Biochemist: The target is a core-binding (CB) domain-containing protein from Actinomycetes: MVGDEYYPDHLLPVIREQEVRYRRFAELREQVLLEYGYNTARAYWGDLEDVFRWAVERDKDVLALTEKDVKQYIALLRRRKYSHNTIRRHVTTLRKLYDELISRGHRNDNPAKRVIVTSVATKPNAV

The starting binder is a nanobody: QVQLQESGGGLVQAGGSLRLSCAASGNTRYIGVMGWYRQAPGKEREFVAAISSSGSTRYADSVKGRFTISRDNAKNTVYLQMNSLKPEDTAVYYCASYLENYWGQGTQVTVSS

In silico complex, binder last:
Amino acid sequence: MVGDEYYPDHLLPVIREQEVRYRRFAELREQVLLEYGYNTARAYWGDLEDVFRWAVERDKDVLALTEKDVKQYIALLRRRKYSHNTIRRHVTTLRKLYDELISRGHRNDNPAKRVIVTSVATKPNAV
Amino acid sequence: QVQLQESGGGLVQAGGSLRLSCAASGNTRYIGVMGWYRQAPGKEREFVAAISSSGSTRYADSVKGRFTISRDNAKNTVYLQMNSLKPEDTAVYYCASYLENYWGQGTQVTVSS
């Protein structure tokens, strides 16, 4: 079994519960990150870990998210008060992950492709 | 926490070869993509080569065909074989783990004409 000793300590509990999914995800993430410089790759790495953790918490496979799932995740990022640019980076990183899956023939659609992040403040919700 | 230690730098004449090593220690449970970067005096740090845990590689155009990145996952060590060295390869070479925000002290490579 290729090992638990190659993963960060803070992820070990999640990895033990989701070993097969995390191995597939981590391999795909490495292929995405290989194409970028250090600072960009580290930012994208963090973005992808966050969405993986979110998917696990929701009993979802991060590689099988729907467009609805992606929109739910983006709504969470807005509730966390992330800047517009930070949220756009997360969407860009997700698009790259799913483009890699498409290139490998593992799915035929990109659930993040049509997701738009605007810089305009959202309307206040009516009570 | 991962610590990265570069070694193998030195002074070499143009056309010569050097092999750099980057040993990772500490909490090495996930190292992932490893890369080599270099910085010449007065210049920005630039990408040299990267390798995934499965052995996939990428090279800067300026070193492609002359440099070879490799890794030994059992030893948590990444190597950079540098052949056909040129004076413009003179720089401090840094190893990086994309998981950890570490740049070691680097190792100096000086290529004389």
């Amino acid at each position: 079994m290729v090992g638990d000793e190659y993963y960060p300590d803070h992820l070990l509990p999640v990895i033990r519960e989701q070993e097969v999914r995390y191995r597939r995800f981590a391999e795909l993430r490495e292929q995405v990150l290989l194409e970028y410089g250090y600072n960009t790759a580290r930012a994208y790495w963090g973005d992808l870990e966050d969405v993986f953790r979110w998917a696990v918490e929701r009993d979802k496979d991060v590689l099988a998210l729907t467009e609805k799932d992606v929109k739910q995740y983006i709504a969470l990022l807005r509730r966390r008060k992330y800047s517009h640019n930070t949220i756009r980076r997360h969407v860009t990183t997700l698009r790259k992950l799913y483009d890699e899956l498409i290139s490998r023939g593992h799915r035929n659609d990109n659930p993040a492709k049509r997701v738009i992040v605007t810089s305009v403040a959202t309307k206040p919700n009516a009570v | 926490q991962v610590q990265l230690q570069e070694s193998g730098g030195g002074l070499v004449q143009a056309g010569g070869s050097l092999r750099l090593s980057c040993a990772a220690s500490g909490n090495t449970r996930y190292i992932g993509v490893m890369g080599w970067y270099r910085q010449a005096p007065g210049k920005e740090r630039e990408f040299v080569a990267a390798i995934s845990s499965s052995g996939s590689t990428r090279y800067a155009d300026s070193v492609k065909g002359r440099f070879t990145i490799s890794r030994d996952n059992a030893k948590n060590t990444v190597y950079l074989q540098m052949n056909s060295l040129k004076p413009e390869d003179t720089a401090v070479y840094y190893c990086a783990s994309y998981l950890e925000n570490y740049w070691g002290q680097g190792t100096q490579v000086t290529v004389s004409s």

Numbering each chain sequentially, how does it sit?

Structural biologist: These structures and binding effects are plausible, but all are computed rather than measured. The nanobody covers a mostly helical patch. Its CDR1 and CDR2 meet the target's Glu30, with CDR2 extending along Gln31 to Tyr36. CDR3 lies against the target's Tyr38, Ala41, Arg42 and Trp45, while the binder's framework residues Tyr37 and Trp103 also rest on Tyr38.

Biochemist: How does Val33→Ala + Tyr98→Phe in the binder alter recognition of the target?

Structural biologist: Predicted recognition worsens greatly, and no reliable pose emerges. Val33 in CDR1 packs against the target's Glu30, and Tyr98 in CDR3 against Tyr38 and Ala41. The replacements remove two methyl groups and a hydroxyl, and either loss could matter.

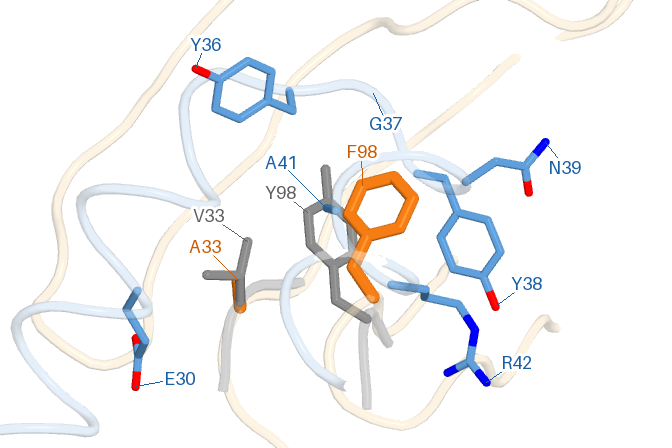
Val33→Ala + Tyr98→Phe overlaid on the earlier pose near target Glu30, Tyr38 and Ala41, with old side chains gray, new ones orange and target residues blue. Only one of the repeated predictions is pictured each time, with dashes for its possible hydrogen bonds; a bond that most other predictions lack is treated as absent in the text.

Biochemist: Tell me plainly whether Leu99→Pro helps or harms binding.

Structural biologist: It harms predicted binding badly. Leu99 in CDR3 lies on the target's Trp45 and hydrogen-bonds through its backbone to Arg42. Proline lacks an amide hydrogen and restricts the loop, which may explain why the mutant cannot be placed confidently.

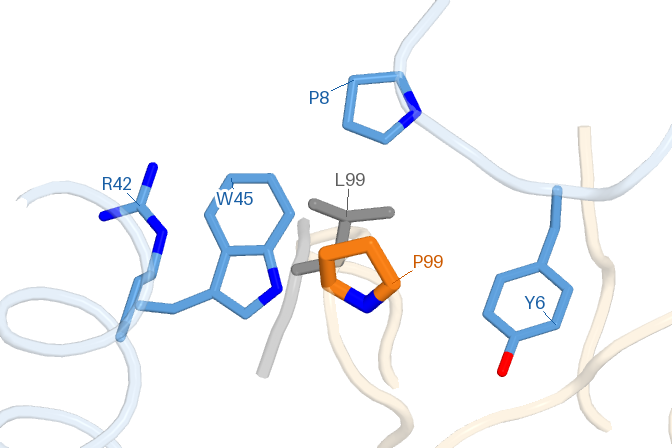
Leu99→Pro beside target Arg42 and Trp45.

Biochemist: Evaluate the effect of Ile51→Pro + Ser53→Arg on affinity.

Structural biologist: Expected affinity falls sharply, with no dependable pose. In CDR2, Ile51 only grazes the target's Leu34, but Ser53 bonds to Glu30 through both backbone and side chain. Arginine might be too long despite its complementary charge, or proline might distort the strand.

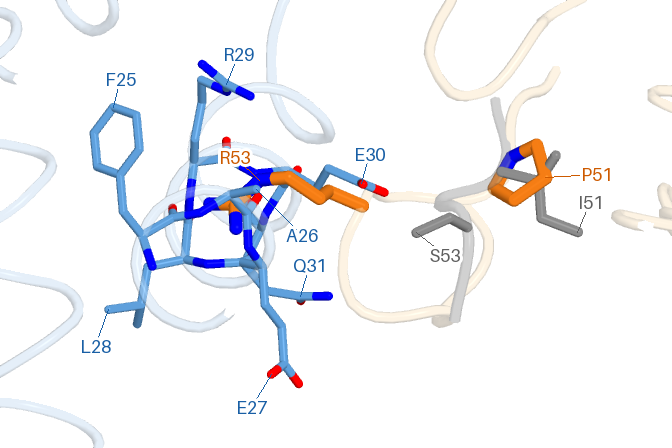
Ile51→Pro + Ser53→Arg overlaid on the earlier pose near target Arg29, Glu30 and Gln31.

Biochemist: Is complex formation favoured or disfavoured by Asn27→Gln + Ser52→Asp?

Structural biologist: Strongly disfavoured in the model, which leaves the pose uncertain. Asn27 in CDR1 has no lasting contact, whereas Ser52 in CDR2 sits against the target's Glu30. Repulsion between two carboxylates is plausible, though the replacements are not separated.

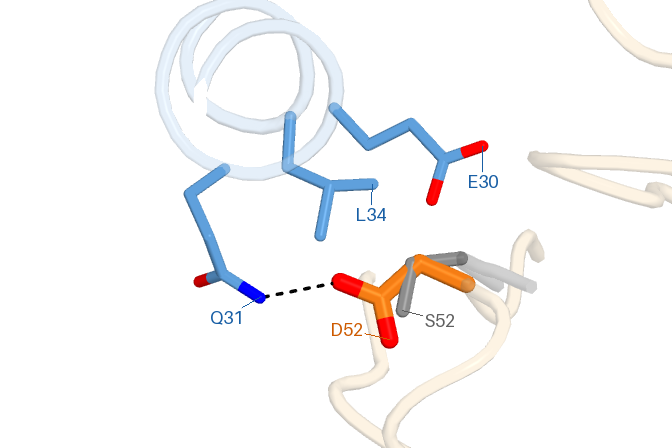
Ser52→Asp near target Glu30, Gln31 and Leu34.

Biochemist: Rate Thr57→Leu: helps, hurts, or neutral?

Structural biologist: It hurts predicted binding, and the placement becomes doubtful. Thr57 in CDR2 merely brushes the target's Leu34, so contacts explain little. Threonine's branched shape may help support the binder's own strand.

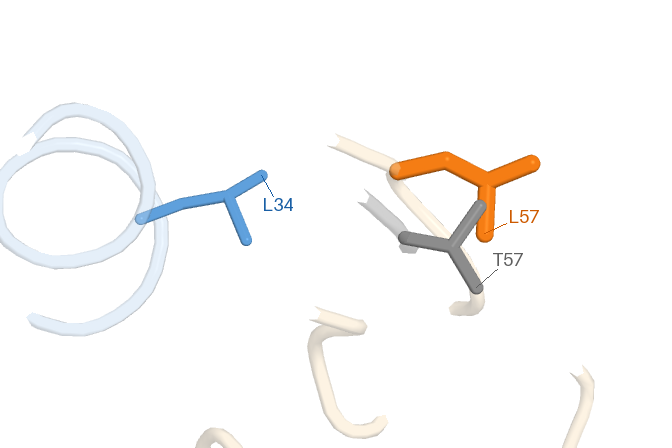
Thr57→Leu near target Leu34.

Biochemist: Would Leu99→Ile be a gain or a loss for binding?

Structural biologist: A predicted gain. Isoleucine keeps both the backbone bond to the target's Arg42 and the packing on Trp45. With the same partners, I can only infer that branching nearer the backbone steadies CDR3 or fits the indole better. This mutant replaces the starting design as the incumbent, our best so far.

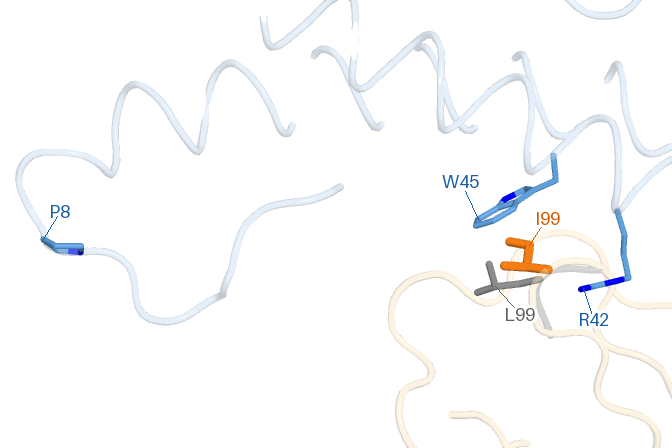
Leu99→Ile beside target Pro8, Arg42 and Trp45.

Biochemist: What does Ser53→Thr do to recognition?

Structural biologist: Computed recognition improves, so the incumbent now carries Thr53 as well as Ile99. Both hydrogen bonds to the target's Glu30 survive. The added methyl may hold the hydroxyl in a useful orientation, though the contacts alone don't show why it does better.

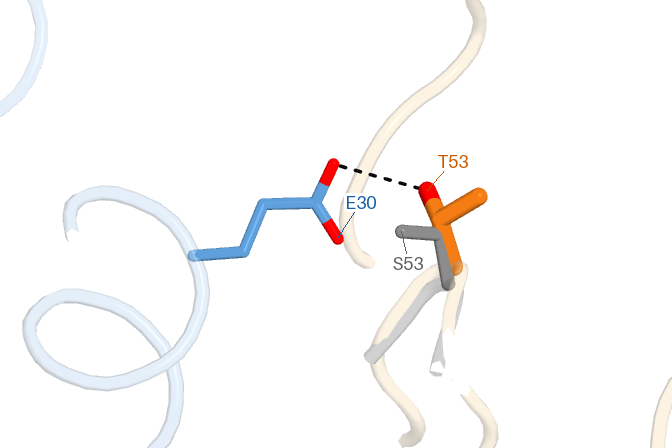
Ser53→Thr beside target Glu30.

Biochemist: Does Arg58→Tyr + Tyr98→Asn help or harm?

Structural biologist: It does great harm to predicted binding, leaving no convincing pose. Arg58 in CDR2 bonds to the backbone of the target's Leu34 and Tyr36 and lies along Leu34 and Glu35. Tyrosine cannot match its several hydrogen-bond donors, while Asn98 gives up the ring that meets the target's Tyr38. Either could be responsible.

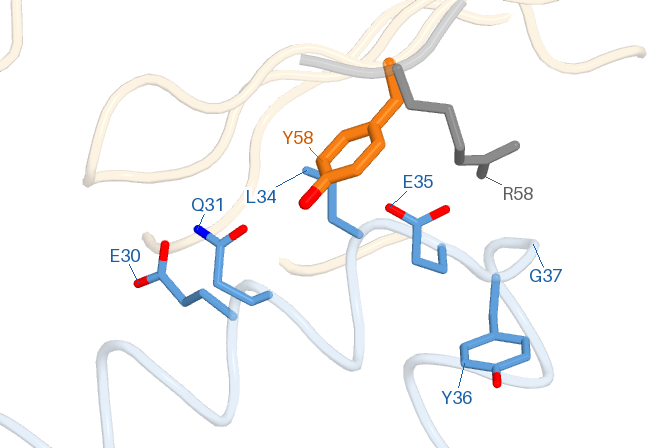
Arg58→Tyr overlaid on the earlier pose near target Leu34, Glu35 and Tyr36.

Biochemist: How does affinity respond to Tyr98→Trp?

Structural biologist: Modelled affinity decreases. The larger ring keeps tyrosine's contacts and also reaches the target's Leu33 and Leu34. However, the binder's Tyr37 loses its bond to the backbone of target Tyr38, and the binder's Ala96 stops packing on that residue. The extra bulk seems to displace useful neighbours.

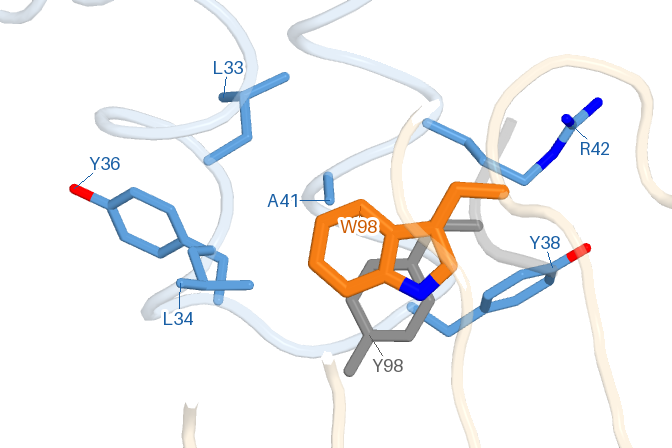
Tyr98→Trp among target Leu33, Leu34, Tyr38 and Ala41.

Biochemist: Does Tyr30→Asn + Ile99→Leu favour the complex?

Structural biologist: The prediction disfavours it. In the incumbent, CDR1's Tyr30 packs against and hydrogen-bonds to the target's Glu30, whereas the shorter asparagine just skims Trp45. Leu99 retains its contacts but undoes an earlier gain, so I cannot pin the decline on Asn30.

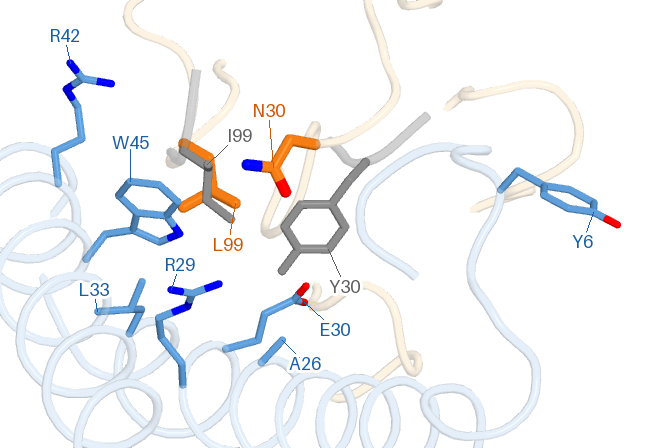
Tyr30→Asn + Ile99→Leu near target Glu30, Arg42 and Trp45.

Biochemist: How would you rate Ser56→Asn + Arg58→Thr?

Structural biologist: It hurts severely in the prediction, and no pose is trustworthy. Ser56 in CDR2 hydrogen-bonds to the target's Gln31, and asparagine changes that geometry. Threonine is probably too short to reach the target backbone as Arg58 does. Both mutants lacking this arginine fare poorly, but each carries a second replacement.

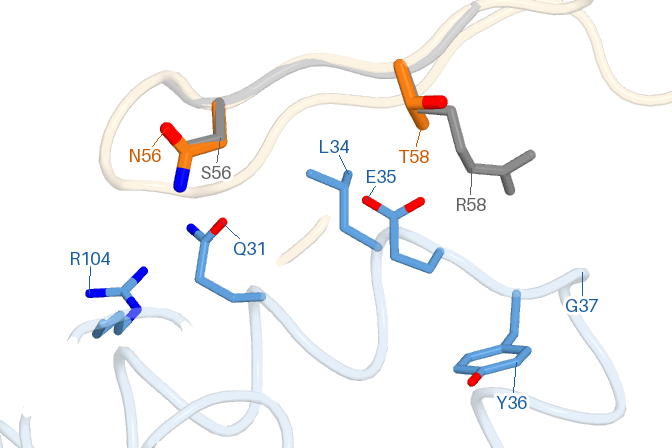
Ser56→Asn + Arg58→Thr overlaid on the earlier pose near target Gln31, Leu34 and Tyr36.

Biochemist: Is the binder's Arg29→His + Asn101→Gly a gain or a loss?

Structural biologist: A computed gain, and both replacements join the incumbent. In CDR1, Arg29 grazes the target's Gly3 and Asp4, while histidine makes no stable contact. In CDR3, Asn101 bonds to the target's Tyr38 and packs on Arg42; glycine drops that packing and bonds to Tyr38 through its backbone. The binder's Tyr30 also gains packing on target Trp45. The loops may settle better, but neither replacement can take the credit alone.

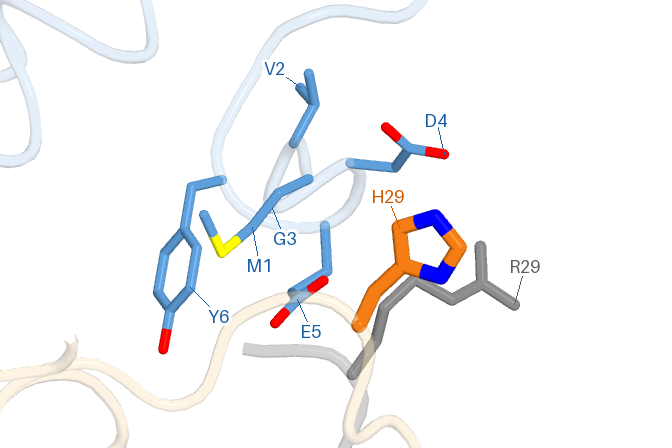
Binder Arg29→His near target Gly3 and Asp4.

Biochemist: How does Tyr30→His + Glu100→Lys alter recognition?

Structural biologist: Predicted recognition is essentially unchanged, so the incumbent stays. Tyr30 by now bonds to the target's Arg29 and Glu30 and rests on Trp45; histidine trades all that for a glancing contact with Gly3. In CDR3, Glu100 only brushes target Arg42, and lysine brushes Arg42 and Gly3. A new bond from the binder's Ser52 to target Gln31 may offset the losses.

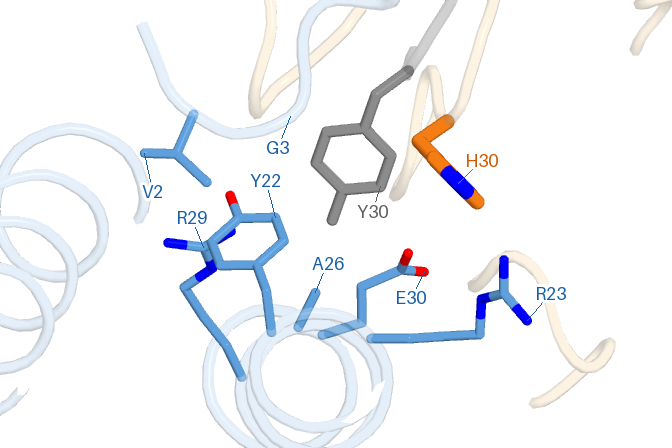
Tyr30→His near target Gly3, Arg29 and Glu30.

Biochemist: Plainly, does Ser52→Thr help or harm?

Structural biologist: Neither, really, by the prediction. The incumbent's Ser52 lightly touches the target's Glu30, Gln31 and Leu34, and threonine packs more fully on Glu30 and Leu34. There seems to be room for a methyl but little reward for it, so serine stays.

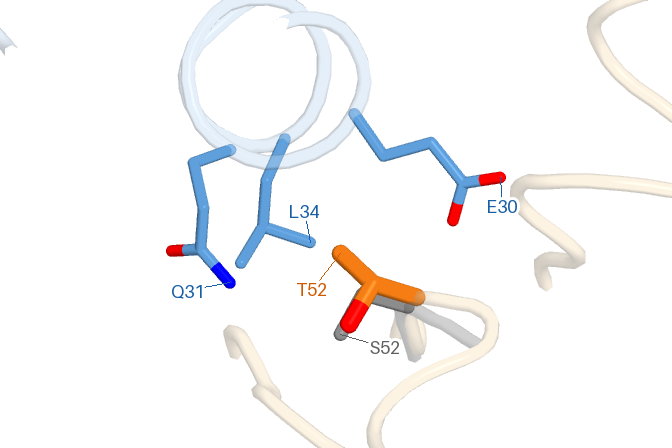
Ser52→Thr beside target Glu30, Gln31 and Leu34.

Biochemist: Evaluate Tyr98→Trp again, now with His29 and Gly101 present.

Structural biologist: Expected affinity drops steeply. Tryptophan again adds contact with the target's Leu33 and Leu34, and again the binder's Tyr37 loses its bond to the backbone of target Tyr38. The repetition suggests that this framework bond is worth more than extra hydrophobic contact, although it doesn't explain the larger drop.

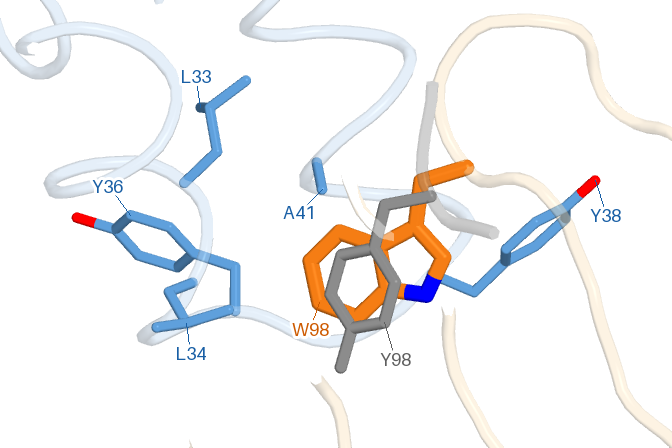
Tyr98→Trp near target Leu33, Leu34, Tyr36 and Tyr38.

Biochemist: Is complex formation favoured by Gly32→Asn?

Structural biologist: It is predicted to be disfavoured. Gly32 in CDR1 scarcely meets the target's Glu30, whereas Asn32 bonds to it through the backbone, and the binder's Ile31 gains packing on target Ala26 and Glu30. But the binder's Tyr30 loses its bond to Glu30. Giving up glycine's flexibility may reshape the loop at a net cost.

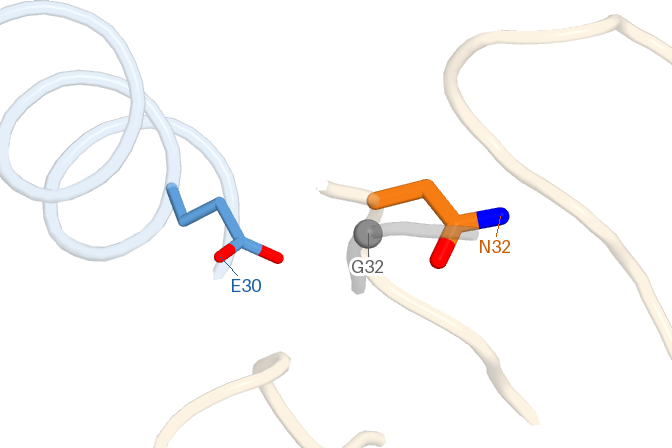
Gly32→Asn beside target Glu30.

Biochemist: Rate Ile99→Leu + Gly101→Asp.

Structural biologist: It hurts modelled binding. Leu99 keeps isoleucine's partners. Asp101 bonds to the target's Tyr38 and packs on the oppositely charged Arg42, and the binder's Glu100 gains a backbone bond to Tyr38. Yet the binder's Trp103 loses its own hydrogen bond to Tyr38. That loss, the return to leucine, or both may outweigh the additions.

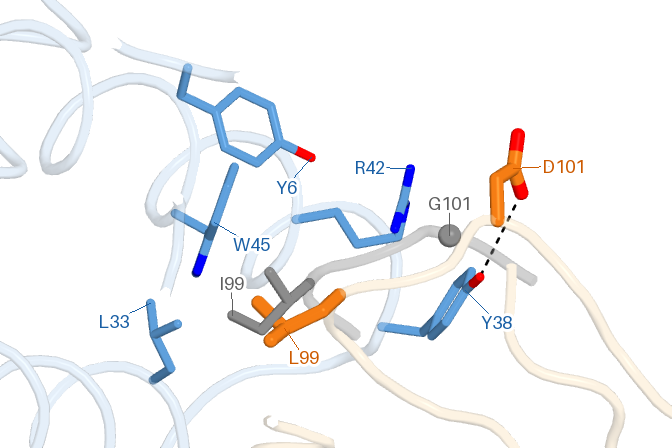
Ile99→Leu + Gly101→Asp near target Tyr38, Arg42 and Trp45.

Biochemist: Would Val33→Tyr be a gain or a loss?

Structural biologist: A large predicted loss, with no credible pose. Compact Val33 fits against the target's Glu30, and a phenol ring probably crowds that space. The earlier alanine mutant hints that smaller is no better, though it also changes position 98.

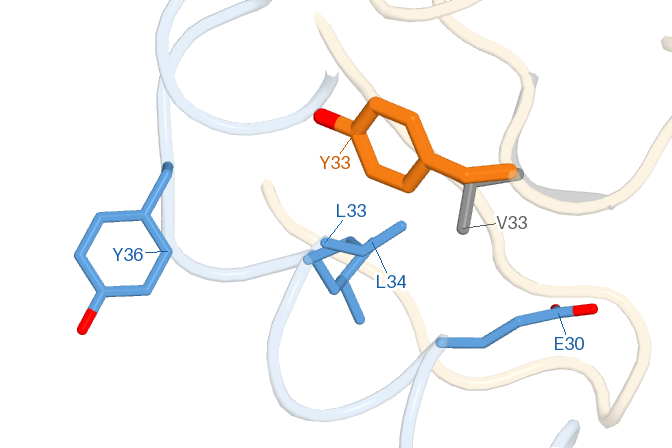
Val33→Tyr overlaid on the earlier pose near target Glu30, Leu33 and Leu34.

Biochemist: Which design comes out best overall?

Structural biologist: The one carrying Arg29→His + Ser53→Thr + Leu99→Ile + Asn101→Gly. Its predicted binding is far better than the starting design's, with moderate confidence in the interface. Its sequence is: QVQLQESGGGLVQAGGSLRLSCAASGNTHYIGVMGWYRQAPGKEREFVAAISTSGSTRYADSVKGRFTISRDNAKNTVYLQMNSLKPEDTAVYYCASYIEGYWGQGTQVTVSS

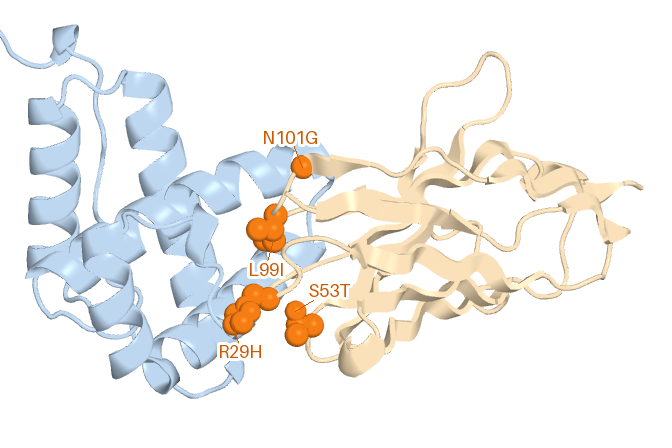
The final complex, with the target pale blue, the binder pale orange and side chains differing from the start as orange spheres.

Biochemist: So what does this target want from a binder?

Structural biologist: The predictions favour a close fit around two areas. At the target's Glu30, they favour compact Val33, a small neutral residue at 52 and Thr53's hydroxyl, with Gly32 and Thr57 left in place. Alongside, Ser56 bonds to target Gln31, and Arg58 reaches the backbone of target Leu34 and Tyr36. The binder's Tyr30 adds contacts but may be replaceable.

Around the target's Tyr38, they favour the binder's aromatic Tyr37, Tyr98 and Trp103, with small Ala96 and Gly101, the glycine being supported only together with His29. Branched, hydrophobic Ile99 suits the target's Trp45, while the CDR3 backbone bonds to Arg42.

They argue against proline at 99 and extra bulk at 33 or 98 and, less certainly, against an acid at 52 or losing Arg58. Added contacts bring no predicted benefit here when they cost the framework its hydrogen bonds to the target's Tyr38.